A tryptophan on one strand of a bacterial dTDP-4-dehydrorhamnose 3,5-epimerase family protein sits amid the site addressed here by a 65-residue minibinder. Every structure and every effect on binding below comes from computation, and none is measured.

Target sequence: NHSFSTAKGTLRGLHYQSPPHAQGKLVRCGRGSLLDVAVDGRKGSPTYGQWVAEELSYENGRQLWIPAGFLHGFVTLEPDTEIIYKCTDHYAPDCDGAVRFDTVGIDWGFEAETAVLSEKDAAAVSFAEWQSPFEWNDG

Starting binder: PAYEELFDAAGENPEVMVDVIEEFYRDNAGRVLSLDGVLDLTPEDQAELLRRYRERMRELEEEEQ

Modelled complex:
Amino acid sequence: NHSFSTAKGTLRGLHYQSPPHAQGKLVRCGRGSLLDVAVDGRKGSPTYGQWVAEELSYENGRQLWIPAGFLHGFVTLEPDTEIIYKCTDHYAPDCDGAVRFDTVGIDWGFEAETAVLSEKDAAAVSFAEWQSPFEWNDG
Amino acid sequence: PAYEELFDAAGENPEVMVDVIEEFYRDNAGRVLSLDGVLDLTPEDQAELLRRYRERMRELEEEEQ
Repeated sequence: NHSFSTAKGTLRGLHYQSPPHAQGKLVRCGRGSLLDVAVDGRKGSPTYGQWVAEELSYENGRQLWIPAGFLHGFVTLEPDTEIIYKCTDHYAPDCDGAVRFDTVGIDWGFEAETAVLSEKDAAAVSFAEWQSPFEWNDG
Repeated sequence: PAYEELFDAAGENPEVMVDVIEEFYRDNAGRVLSLDGVLDLTPEDQAELLRRYRERMRELEEEEQ
């Protein structure tokens, strides 16, 4: 999977696929830089609704692994940024879902107010109203 | 570079990659401050994951013989 954004401040997310096609993701930056974000969406988890954000850039070469059950989003920090990721399960549109980026408490930085959103992401449900399909299973 | 090879490996056999990543996480607990299972992987970490992946693939191929 591959996403290229010409504009700085392009924000996508928060995304997931529900079971039976839940996805883990390995994410890297192919060009430019981005802030990559994961949110624990597993109901019952001690860290449910908590998040991490990491800068991924061509220069720093870091990758983020995001397990199934986590929501994923990013915001580009430079123009002409390329985001590349591999998912553990194929795209299944009937399982596709989104949660609104600004309803979790994530610190996207000062550029979040100017974020360029897709129509789908702009219309996504709030995290508080979201009915998570994921169960935390620490057995 | 190791990071491109790791990415190719993840596309090749994602189930094996998930197993290797989870084992790596257990060996390196505390790397992600507050979230269970999320990993921020330096290039050095990526090289180690790739090494583990390749060893696991070799082992599985031997078991099939």

Initially, the binder's first two helices rest against the target, a loop lies across the target's Val52 and Phe70, and a short strand pairs with the target's Gln63 and Trp65. Each design mutates the binder and is compared with the baseline, the best design so far.

Problem. What does F7W do in the binder's first helix?

Solution. It is predicted to be neutral. Like phenylalanine, tryptophan packs against the target's Arg28, Ile84, Tyr85 and Lys86, although it gives up Leu26. This patch apparently accepts a larger ring without rewarding it.

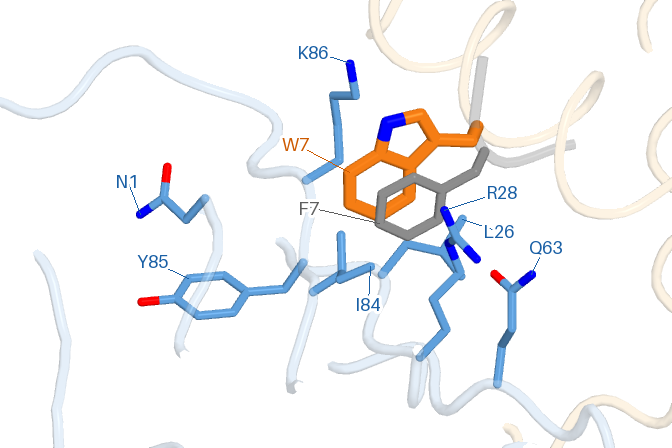
F7W near the target's Leu26, Arg28 and Ile84, with the old side chain gray, the new one orange and target residues blue. The close-ups each come from a single predicted structure, whose polar contacts are dashed; the text follows the consensus of the predictions, so the two can differ.

Problem. How does L6I fare next door?

Solution. Predicted binding is essentially unchanged. Leucine rests on the target's Leu26, whereas isoleucine only grazes Leu26 and Gln63. Close packing there seems dispensable with this similarly hydrophobic replacement.

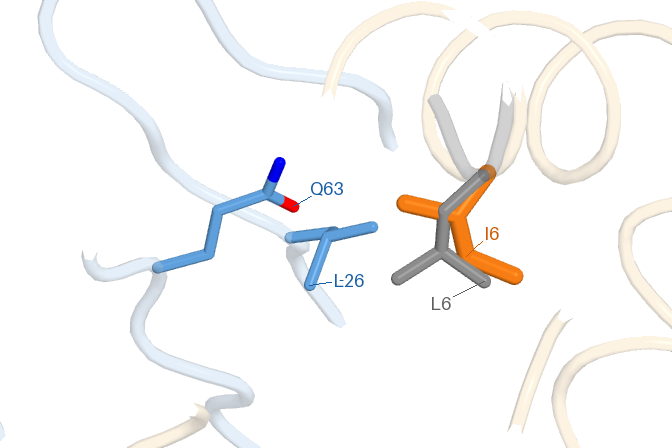
L6I with the target's Leu26 and Gln63.

Problem. What follows from D40E in the binder's strand?

Solution. The mutation is predicted to be neutral. Both acids form a salt bridge with the target's Arg62 and lie near its negatively charged Glu54, so attraction and repulsion both persist. The binder's Phe7 adds contact with the target's Gln63.

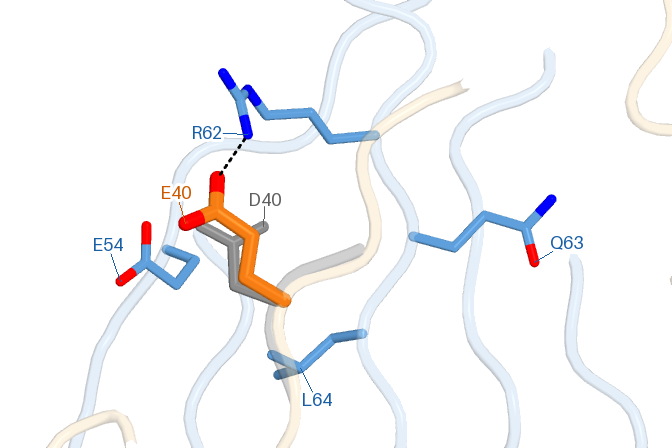
D40E with the target's Glu54 and Arg62.

Problem. What happens when F7Y adds a hydroxyl to the ring?

Solution. Predicted binding stays level. Tyrosine keeps the target's Arg28, Ile84, Tyr85 and Lys86 and loses Leu26, just as tryptophan does. The aromatic residues appear interchangeable here.

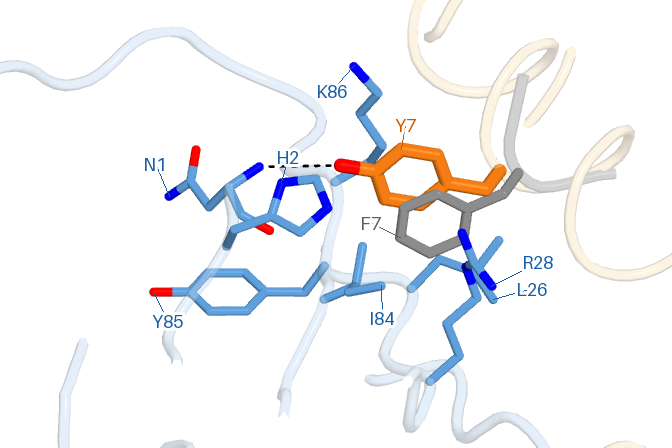
F7Y with the target's Leu26, Arg28, Tyr85 and Lys86.

Problem. How does L35R affect the binder's loop?

Solution. It is predicted to diminish binding. Leucine nestles among the target's Thr47, Gln50, Trp51, Val52 and Phe70, while arginine retains only Val52. A charged group probably suits this largely nonpolar patch poorly. The binder's Asp36 gains a hydrogen bond to the target's Thr47 but also approaches the like charge of the target's Asp40.

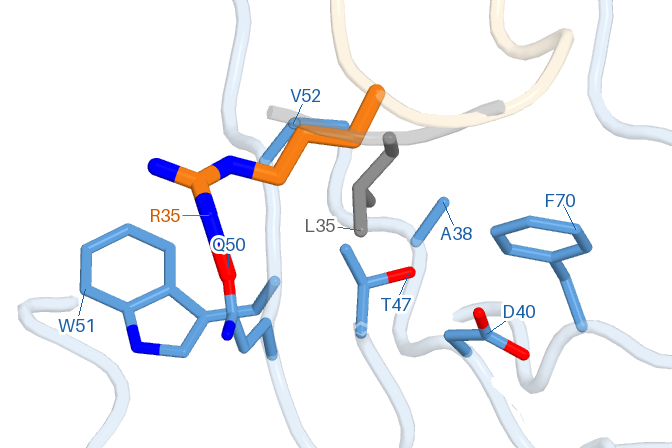
L35R with the target's Trp51, Val52 and Phe70.

Problem. What does G37A do in the same loop?

Solution. It is predicted to be neutral. Glycine and alanine both merely brush the target's Trp65 and Pro67. The binder's Ser34 picks up packing with the target's Val52 and a hydrogen bond to Glu54, without evident benefit.

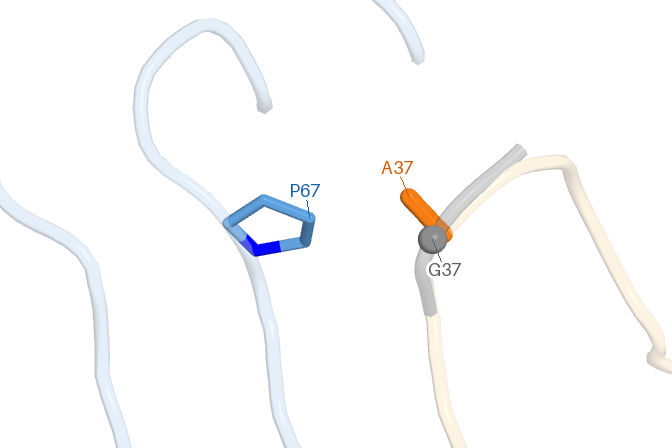
G37A with the target's Pro67.

Problem. How does P14W fare in the second helix?

Solution. The design is a better predicted binder and becomes the baseline. Proline touches only the target's Thr88, while tryptophan spans Trp65, Lys86, Cys87 and Thr88 and hydrogen-bonds to the Cys87 backbone. The binder's Phe7 and Asp8 also gain backbone hydrogen bonds to the target's Lys86. The broad indole ring, with its hydrogen-bond donor, likely fills space that proline cannot reach.

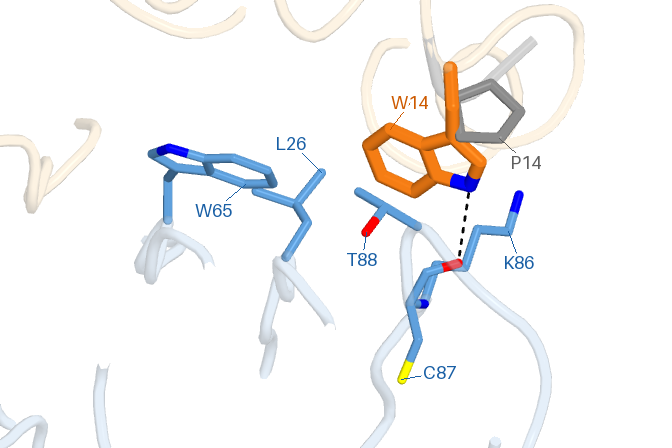
P14W with the target's Trp65, Lys86, Cys87 and Thr88.

Problem. What is the effect of D40L in the strand?

Solution. It is predicted to boost binding and joins P14W in the baseline. Leucine forfeits the salt bridge to the target's Arg62, but still packs against Arg62 and Glu54 and now reaches Leu64. Removing the repulsion with Glu54 and adding nonpolar contact plausibly outweigh the lost bridge. D40E, which keeps the charge, achieves neither.

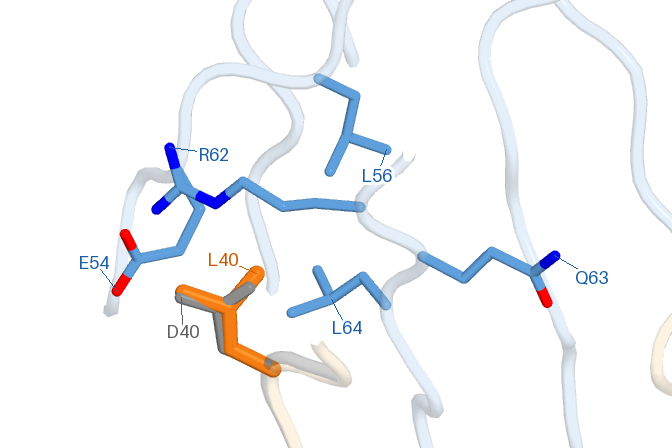
D40L with the target's Glu54, Arg62 and Leu64.

Problem. With the binder's Leu40 in place, what does W14P do?

Solution. It is predicted to be deleterious. Contact at this position shrinks to the target's Thr88, and the binder's Phe7 and Asp8 lose their backbone hydrogen bonds to the target's Lys86. Tryptophan's modelled advantage therefore holds with either aspartate or leucine at binder position 40.

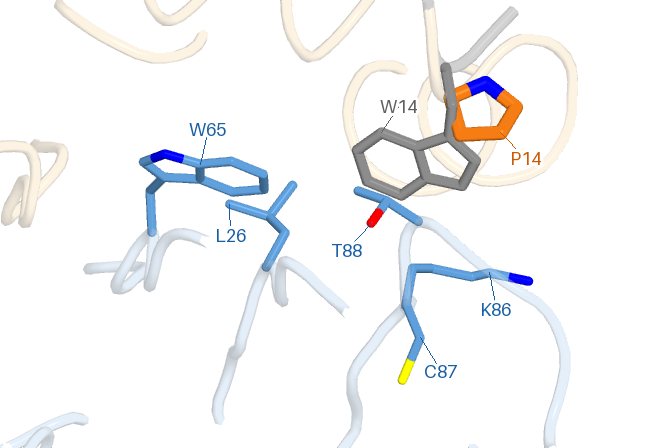
W14P with the target's Trp65, Cys87 and Thr88.

Problem. How does V38F in the loop compare with the baseline?

Solution. It is predicted to be neutral. Valine touches the target's Leu64 and Phe70, and phenylalanine adds Ala38, Val52 and Ile66. The binder's Asp36 also gains hydrogen bonds to the target's Arg42, Thr47 and Trp136. Why these additions bring no advantage is unclear.

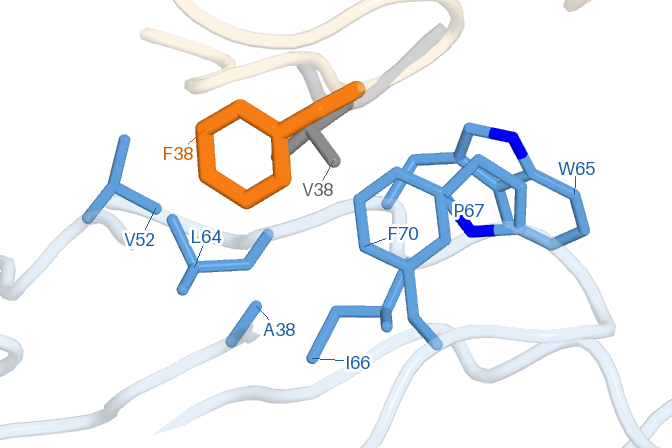
V38F with the target's Val52, Leu64 and Phe70.

Problem. What comes of W14E in the second helix?

Solution. The design is a far poorer predicted binder. Glutamate keeps only the target's Thr88, and the backbone hydrogen bonds from the binder's Phe7 and Asp8 to the target's Lys86 vanish. Proline loses the same contacts at less cost, so placing a charge on this surface may carry an extra penalty.

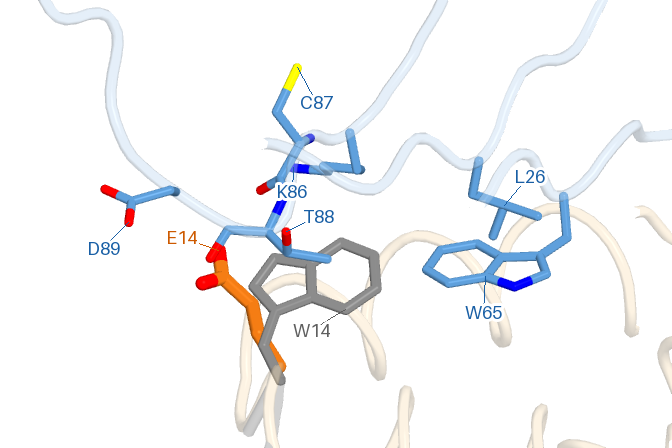
W14E with the target's Trp65, Lys86 and Thr88.

Problem. What does L6Q do in the first helix?

Solution. It is predicted to be strongly deleterious. Glutamine loses the target's Leu26 and finds no stable partner. The binder's Phe7 comes away from the target's Arg28, Ile84 and Tyr85, while its Asp8 forms a salt bridge with Arg28. Since isoleucine is tolerated with little direct contact, a hydrophobic residue here may matter chiefly for seating the helix.

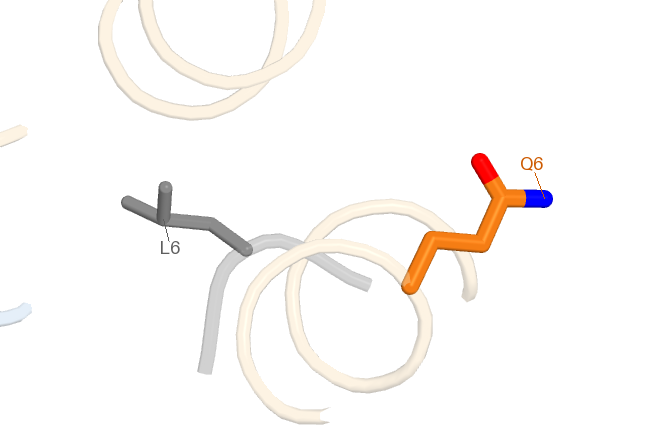
L6Q, with the old binder superimposed on the new pose.

Problem. How does D8I fare along that helix?

Solution. Predicted binding holds steady. Isoleucine makes no lasting target contact, and binder positions 7 and 8 lose their backbone hydrogen bonds to the target's Lys86, while Phe7 gains the target's Val27. Those bonds thus seem expendable, suggesting that the binder's Trp14 helps mainly through its own contacts.

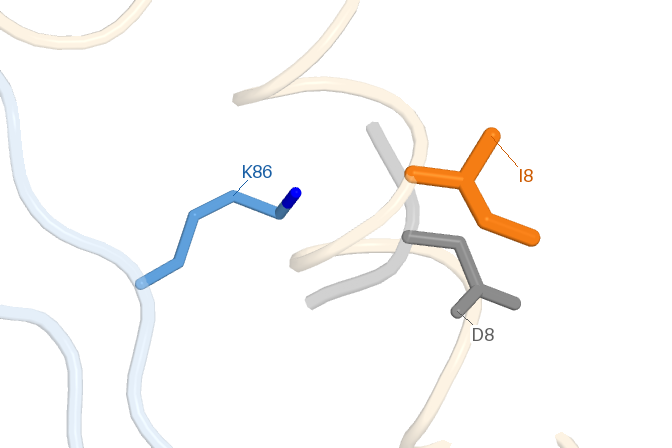
D8I with the target's Lys86.

Problem. What does P43Y do in the third helix?

Solution. It is predicted to be neutral. Proline rests on the target's Gly61, and tyrosine extends to Asn60. This loop probably offers little hydrophobic surface for a ring to bury.

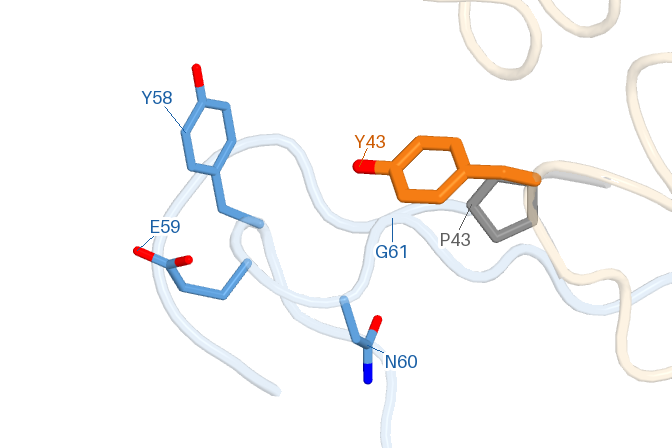
P43Y with the target's Asn60 and Gly61.

Problem. What is the outcome of A10Q in the first helix?

Solution. It is predicted to diminish binding. Alanine skims the target's Leu26 and Lys86, whereas glutamine packs against Lys86. The binder's Tyr3 gains contact with the target's Arg28, and its Asp8 loses the backbone bond to Lys86. D8I tolerates that same loss, so the contacts leave this result unexplained.

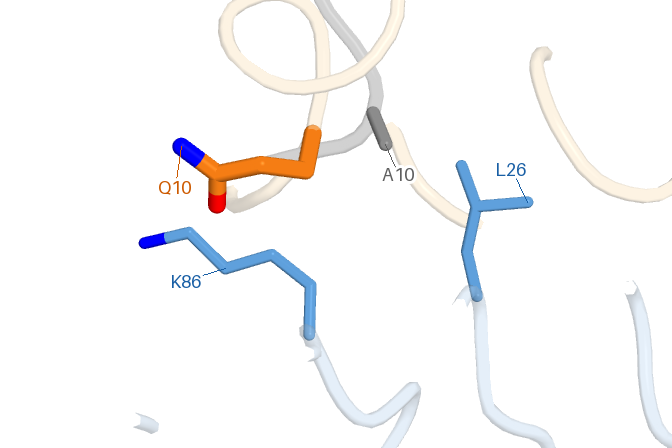
A10Q with the target's Leu26 and Lys86.

Problem. How does G37I affect the loop?

Solution. The design is a poorer predicted binder. Unlike glycine, isoleucine packs against the target's Pro67 and Phe70, but the binder's Asp36 nears the target's like-charged Asp40, and its Leu41 stops packing against the target's Gln63. Given that alanine is tolerated, the bulky, branched side chain may distort the loop.

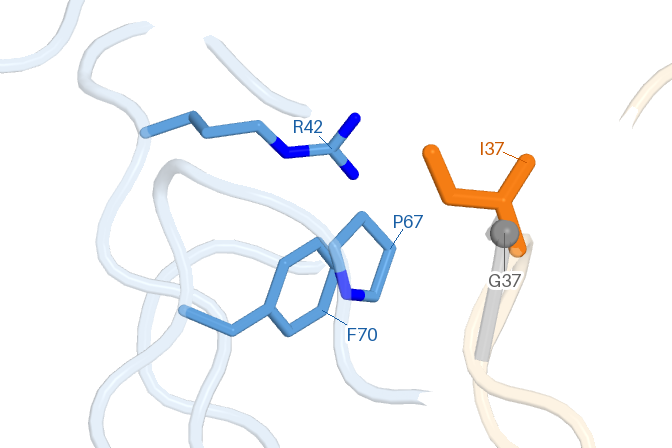
G37I with the target's Pro67 and Phe70.

Problem. What follows from V18P in the second helix?

Solution. It is predicted to be deleterious. Valine packs against the target's Trp65, while proline leaves that ring and only grazes Thr88. Lacking a backbone NH, proline may also disturb the helix.

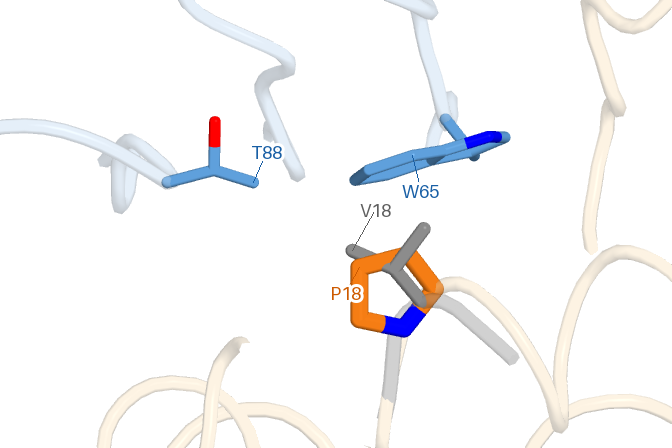
V18P with the target's Trp65 and Thr88.

Problem. What does Q46N do in the third helix?

Solution. It is predicted to diminish binding. Glutamine hydrogen-bonds to the target's Gly61 backbone and to Gln63, against which it also packs. Asparagine hardly reaches either, presumably because its amide sits on a shorter arm.

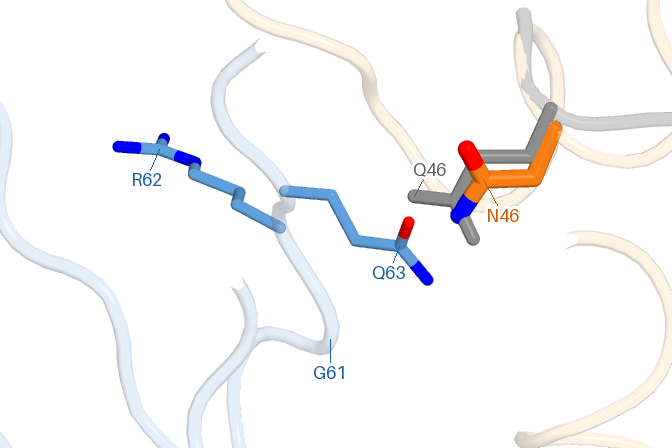
Q46N with the target's Gly61 and Gln63.

The best design overall carries P14W+D40L and is a far better predicted binder than the start, with a confidently modelled interface.

Final binder: PAYEELFDAAGENWEVMVDVIEEFYRDNAGRVLSLDGVLLLTPEDQAELLRRYRERMRELEEEEQ

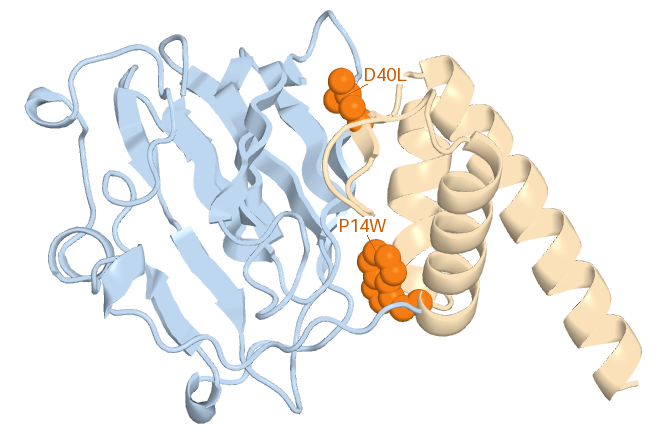
The final complex, with the target pale blue, the binder pale orange and the P14W+D40L side chains as orange spheres.

Against this target, the predictions favor tryptophan at binder position 14, spanning the target's Trp65 and Lys86 to Thr88, and leucine at binder position 40, beside the target's Glu54, Arg62 and Leu64. They also favor keeping the binder's Val18 on the target's Trp65, its Leu35 on the patch around the target's Trp51 and Phe70, and its Gln46 within reach of the target's Gly61 and Gln63. Binder position 6 suits leucine or isoleucine, position 7 accepts any aromatic tried, and positions 10 and 37 are best kept small. Backbone pairing of the binder's Leu39 and Leu41 with the target's Trp65 and Gln63 persists throughout.

The predictions disfavor, in the binder, glutamate at 14, arginine at 35, an acid at 40, glutamine at 6 or 10, proline at 14 or 18, isoleucine at 37 and a shorter amide at 46. Extra bulk at 38 or 43 adds contact without any predicted gain.